The binder covers a patch of loops on a PAAR domain-containing protein from Aquitalea, a surface where nonpolar side chains lie beside backbone groups available for hydrogen bonding. Nothing here is measured: the structures and all effects on binding are a model's predictions.

Target sequence: MSRYAIRQHDSLTGGGEVLDVIPDGPVVEGIGLSFVGGKAKCFRCGQVGTIVADGPRGSVGGLNGYTVALNNDLVMCHCPVPPRLLHSSTAWQVD

Starting design, an 82-residue minibinder: GNSGAAAAASRRFRSMDEFIDRIVRHIRDEHGVDIPSEEAAKAIVREHVEKHMPGVETTERNARAIAQMLAGEVRRRLRALQ

Predicted complex (target, then binder):
């Protein structure tokens, strides 16, 4: 299944907002891509959490030492079940 | 002006062919990949872009990013062709 890249301002399950972008990284439909280790605000628990990779992300390399955040990656906040990232664009996919 | 570099990074290439050519150039020149067949490299890059990034902005910024992402895969696939 194709996995879509996450951009700044994309939401989380339960509500939230991705905050960080890859410095000098790709821009997709006017908004920069985010990365594993970047920050996202969880509206359910109120914490700013850290994006953690979950699932396959293919054999392509990283960008300036950053790994692109993908749809369904986790946010490690204070929720008992970590929320997942929700993509809004389909213009940049990773296998 | 002093904002010209940022504007240049955001300008779109005139065609998909030009965008693909620029990605391959970055793979060779910035990532040190030996490219014995430019046509094969272009086909590999085009296949990836058309499959995974339909409608991507064809900008210098995105060309450099895609080149960085694909350099290892392009090198590996070109070596396999012998």
């Amino acid at each position: 299944m194709s996995r879509y890249a996450i951009r700044q301002h994309d939401s989380l399950t339960g509500g939230g907002e991705v905050l960080d972008v890859i410095p000098d990284g790709p821009v997709v439909e006017g908004i920069g891509l985010s990365f594993v280790g970047g920050k996202a605000k969880c509206f359910r628990c109120g914490q700013v959490g850290t994006i953690v990779a979950d699932g396959p992300r293919g054999s392509v390399g990283g960008l300036n030492g950053y790994t692109v955040a993908l749809n369904n990656d986790l946010v490690m906040c204070h929720c008992p079940v970590p929320p997942r990232l929700l993509h809004s664009s389909t213009a940049w996919q990773v296998d | 002006g002093n904002s010209g570099a940022a504007a240049a990074a955001s300008r779109r290439f005139r065609s998909m062919d030009e965008f693909i050519d620029r990605i391959v150039r970055h793979i060779r020149d910035e990532h040190g990949v030996d490219i014995p067949s430019e046509e094969a490299a272009k086909a590999i890059v085009r296949e990836h872009v058309e499959k995974h990034m339909p409608g991507v902005e064809t900008t210098e910024r995105n060309a450099r990013a895609i080149a960085q992402m694909l350099a290892g895969e392009v090198r590996r696939r070109l070596r396999a062709l012998q």

Three target stretches form most of the site: D24 to G30, S59 to G65 and A91 to D95. At the start, binder E57, R61, N62 and A65 meet the first, Q68 and M69 the second, and H52, M53, V56 and I66 the third. Replacements are always in the binder, and each variant is built on and compared with the current lead, the best design so far.

Variant 1 combines H52N, P54E and M69H, and is predicted to bind more tightly than the starting design. In helix 3, H69 keeps methionine's contacts with target V60, L63 and W92 and its backbone pairing with target G61, while the ring adds a hydrogen bond to that glycine's backbone. In helix 2, N52 preserves hydrogen bonds to target Q93 and D95; loop residue 54 still only grazes target A91. The added bond may help, although no replacement is isolated. All three carry forward.

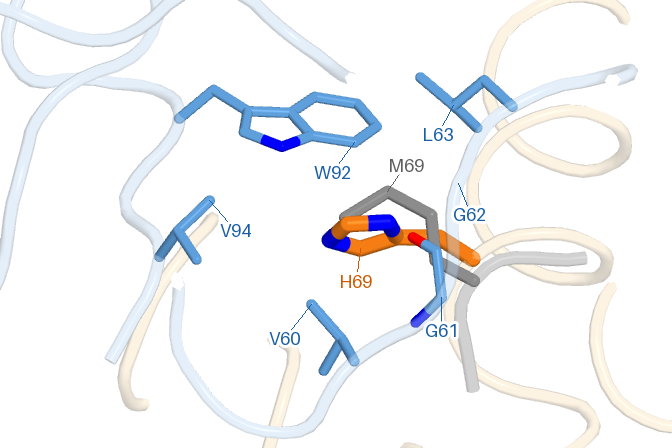
M69H near target V60, G61, L63 and W92, with the old side chain gray, the new one orange and target residues blue. These views use one predicted model apiece and draw its polar contacts as dashes; some don't hold up in repeat predictions, and the text doesn't count them.

Variant 2 introduces E57Y, R61Y and A65F, and predicted affinity is far lower. In the current lead, loop residue E57 hydrogen-bonds to the backbone of target E29 and G30. From helix 3, R61 bonds to the backbone of target G25 and A65 rests against target P26. The variant cannot be placed reliably, but bulky rings plausibly disrupt these bonds and crowd the loop.

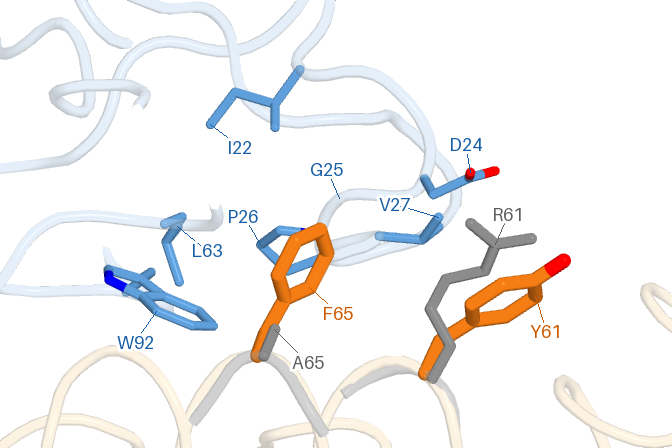
R61Y and A65F overlaid on the earlier design's pose, with target G25, P26 and V27.

Variant 3, K51N with H69Q, is strongly disfavored by the calculation. In helix 2, N51 loses lysine's salt bridge to target D95. Q69 hydrogen-bonds to target W92 but gives up histidine's nonpolar contacts and its bonds to target G61, suggesting that a flexible amide fills this space poorly. Either replacement could explain the decline.

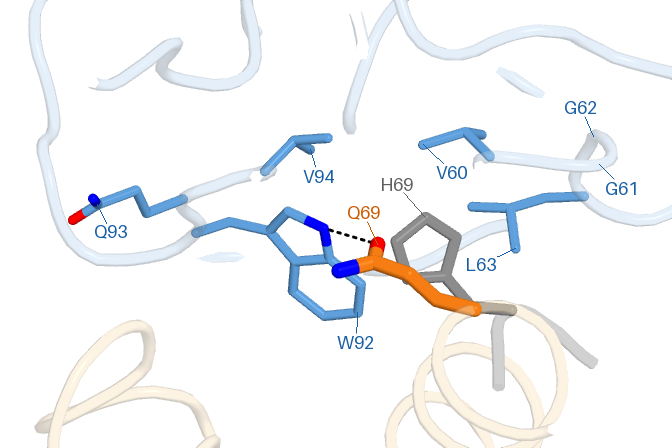
H69Q beside target V60, G61, L63 and W92.

With S10A, N52R and M53F, variant 4 is much less likely to bind, by the model. Loop residue S10 has no lasting target contact in the current lead, whereas N52 bonds to target Q93 and D95 and loop residue M53 leans on target W92. No dependable arrangement emerges for the variant; a long arginine may not fit where the compact amide does.

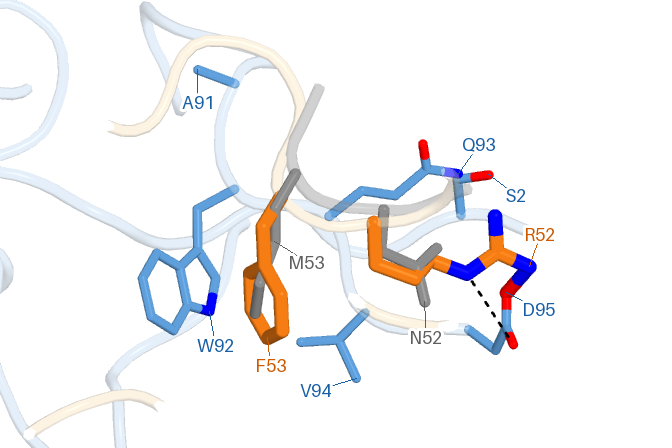
N52R and M53F with target W92, Q93 and D95.

Variant 5 carries E57N, R61E, N62D and E73D, and is predicted to bind far more weakly. Its position on the target is uncertain. Binder E73 only brushes target S59 beforehand, but the other three hold the first target loop, with N62 of helix 3 bonded to the backbone of target V27. Carboxylates at 61 and 62 cannot donate hydrogen bonds as arginine and asparagine do, which may loosen that hold.

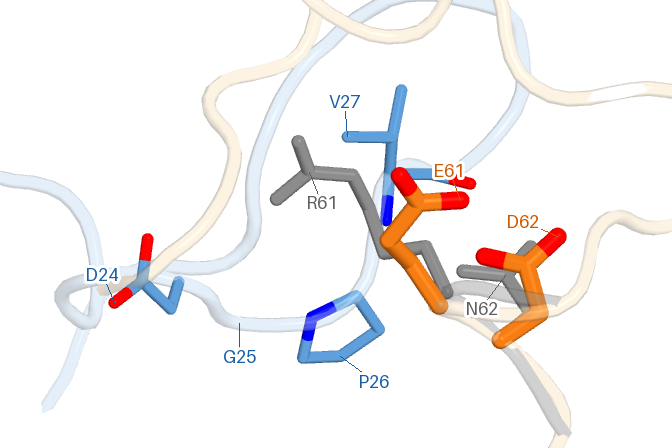
R61E and N62D superimposed on the earlier design's pose, with target D24 through V27.

In variant 6, S3G and L70I, the modelled interface improves greatly. Loop position 3 makes no persistent target contact, and position 70 in helix 3 only skims target V60 with either side chain. Neighboring binder H69 gains a hydrogen bond to target W92. The β-branched isoleucine might adjust how the helix sits, but direct contacts do not explain so large a gain. This becomes the current lead.

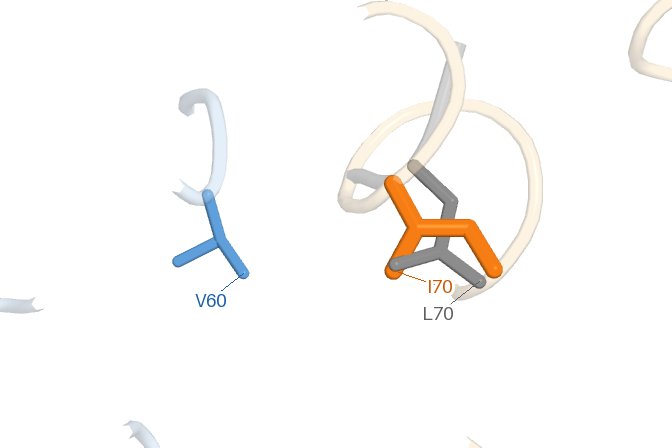
L70I next to target V60.

Variant 7 brings A5V, R14V, D29E and E73K, and predicted affinity is higher. The first three, in loop positions and helix 1, have no steady partner on the target. In helix 3, K73 lightly touches target S59 and D95, where glutamate grazed target S59 and V60. Positive charge may suit the nearby aspartate, though no salt bridge to K73 appears. All four replacements are retained.

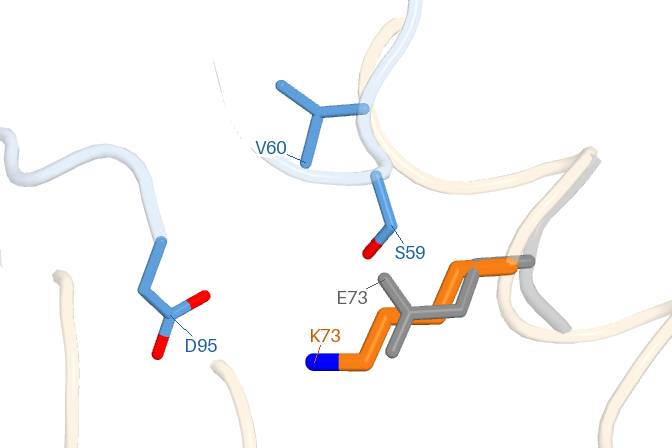
E73K with target S59, V60 and D95.

The calculation heavily disfavors variant 8, which pairs Q68N with R76K in helix 3. Q68 lies against target L63 and bonds to the backbone of target N64, whereas N68 scarcely reaches the loop. K76 loses arginine's hydrogen bond to the backbone of target S59. Both replacements conserve chemical character but shorten the side chain, so reach probably matters at one or both sites.

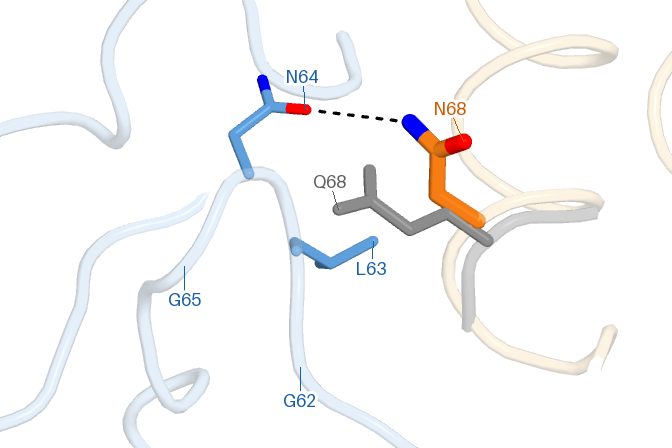
Q68N beside target G62, L63 and N64.

Variant 9 contains K51A, M53F, R61K and N62D, and its predicted affinity is much lower. Alanine cannot keep the salt bridge to target D95, and the replacements at 61 and 62 alter the groups bonded to the backbone of target G25 and V27. Without a trustworthy model of the complex, their effects cannot be separated from that of the ring at 53.

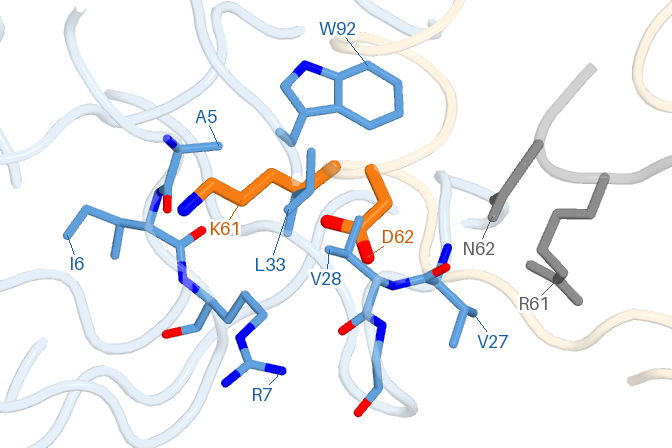
R61K and N62D laid onto the earlier design's pose, with target residues including V27, V28 and E29.

Variant 10, with A43R, M53F, G55N and H69Y, leaves predicted affinity about the same. Y69 retains histidine's packing and backbone pairing and reaches target V68 and V94, but lacks the side-chain bonds to target G61 and W92. Broader packing may offset those losses. F53 contacts target W92 as methionine does, loop residue N55 remains peripheral, and R43 in helix 2 finds no steady partner. The current lead stays.

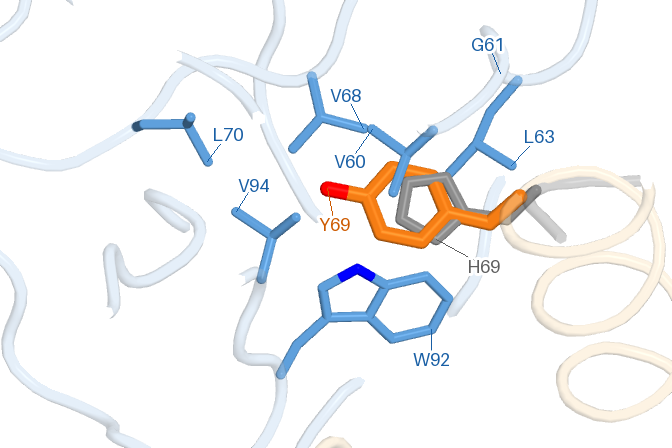
H69Y among target V60, L63, V68, W92 and V94.

Variant 11 makes the replacements I66R and H69L, and is far less likely to bind, by the model. In the current lead, I66 of helix 3 sits against target W92, so arginine would bring charge into a nonpolar contact. Leucine cannot reproduce the hydrogen bonds of the H69 ring. Both explanations are inferences, since the variant has no well-defined placement.

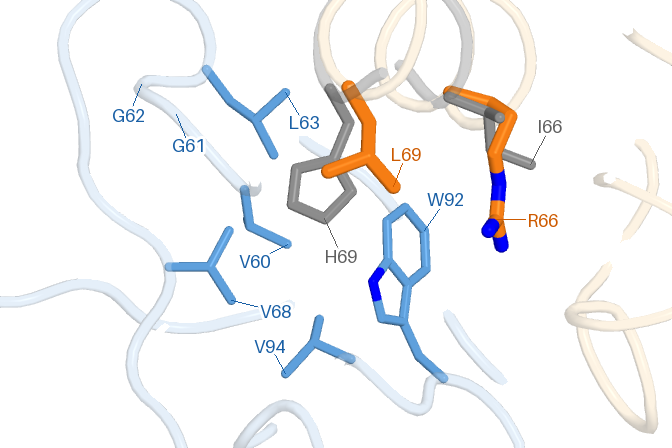
H69L and I66R with target V60, L63 and W92.

For V56W, R61K, Q68L and R76S, variant 12, much weaker binding is predicted. Loop residue V56 fits against target A91 and W92, where tryptophan may be too large. The other replacements change side chains that bond to the backbone of target G25, N64 and S59. The complex is too uncertain to single out a cause.

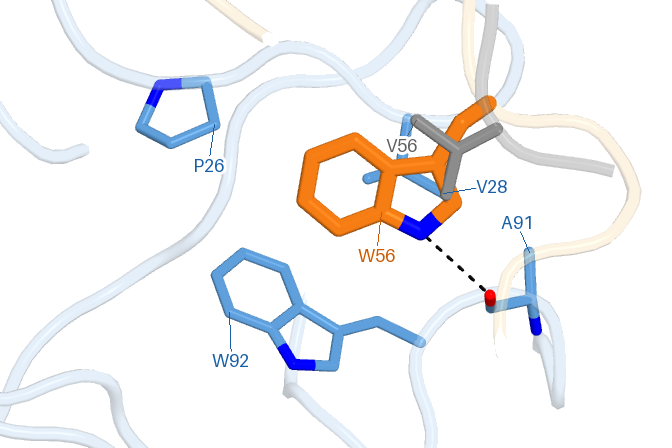
V56W with target P26, V28, A91 and W92.

Variant 13, comprising H48Y, E54F and N62I, is sharply disfavored by the calculation. Binder H48, in helix 2, and E54 make only glancing target contacts in the current lead. Isoleucine at 62 cannot supply asparagine's hydrogen bond to target V27, a plausible cost, although the unreliable placement leaves open whether the new rings also interfere.

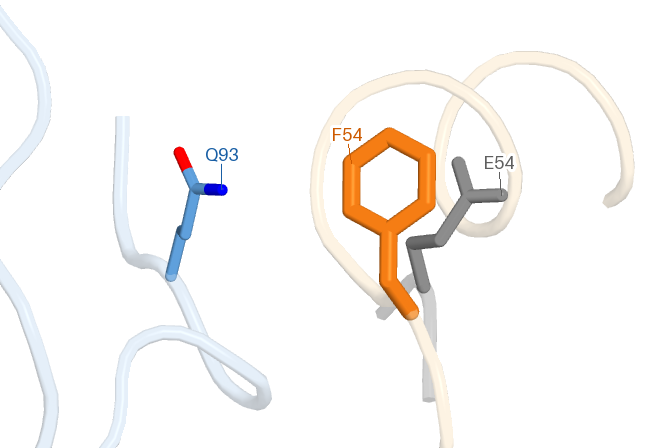
E54F overlaid on the earlier design's pose, with target Q93.

Variant 14 joins E39A to the reversions N52H and H69M, and the modelled interface deteriorates greatly. M69 keeps the backbone pairing with target G61 but loses the ring's hydrogen bonds and the contact with target L63. H52 still bonds to target Q93 and D95, yet adjacent binder K51 loses its salt bridge. Position 39 in helix 2 does not engage the target, so the reversions are the likelier cause.

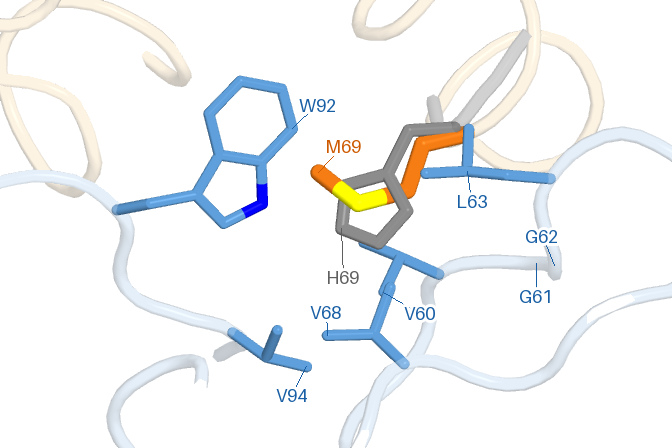
H69M near target V60, G61, L63 and W92.

Predicted affinity is far lower for variant 15, which has M53F, R61A and N62H. No binding arrangement is predicted with confidence. Alanine removes the arginine that lies along target P26 and V27, and histidine changes the shape of the group bonded to the V27 backbone. Because M53F is tolerated in variant 10, suspicion falls mainly on binder positions 61 and 62.

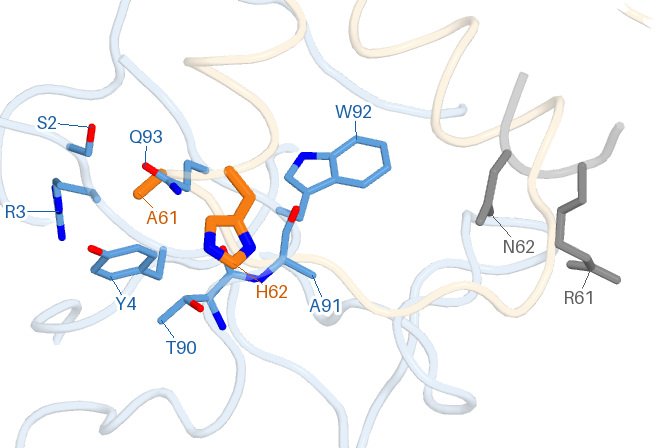
N62H and R61A superimposed on the earlier design's pose, with target S2 to Y4 and T90 to Q93.

Variant 16 couples R61S with H69Y and is predicted to bind much more weakly. It too lacks a reliable placement. Tyrosine at 69 is accommodated in variant 10, albeit with different companions, which points toward R61S. Serine is probably too short to cover target P26 and V27 while reaching the G25 backbone.

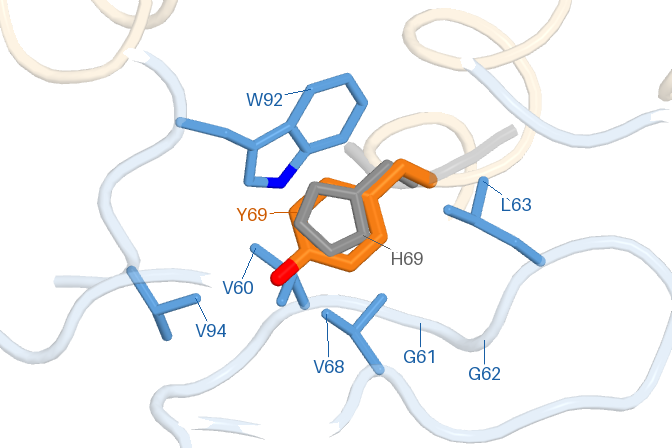
H69Y with target V60, G61, L63 and W92.

The best design overall is variant 7, carrying S3G, A5V, R14V, D29E, H52N, P54E, M69H, L70I and E73K. Its interface is modelled with confidence, and it is strongly favored over the start.

Final sequence: GNGGVAAAASRRFVSMDEFIDRIVRHIREEHGVDIPSEEAAKAIVREHVEKNMEGVETTERNARAIAQHIAGKVRRRLRALQ

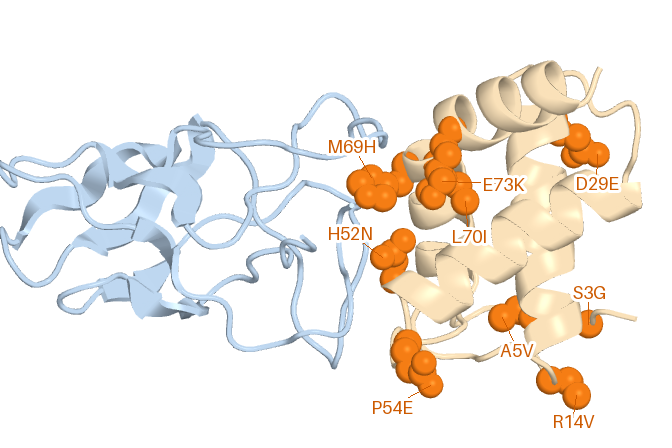
The final complex, with the target pale blue, the binder pale orange and side chains that differ from the start as orange spheres.

The predictions favor a binder that hydrogen-bonds to this target's loop backbones while covering the adjacent nonpolar side chains. Along target G25 to G30, that means binder E57, R61 and N62, with a small A65; every variant altering 61 or 62 fares far worse, though always alongside other changes. Around target W92, the favored binder residues are nonpolar M53, V56 and I66, plus a ring at 69: histidine both packs and hydrogen-bonds, and tyrosine can be tolerated. Binder Q68 and R76 provide the length to reach the backbone of target N64 and S59, while binder K51 and N52 offer a positive charge and a compact amide near target D95. Binder I70 and K73 accompany predicted gains despite little direct contact. The calculations argue against shortening the long polar side chains, placing acids at 61 and 62, crowding target P26 with aromatic rings, or bringing charge against target W92, with the caution that each of these lessons rests on replacements made in combination.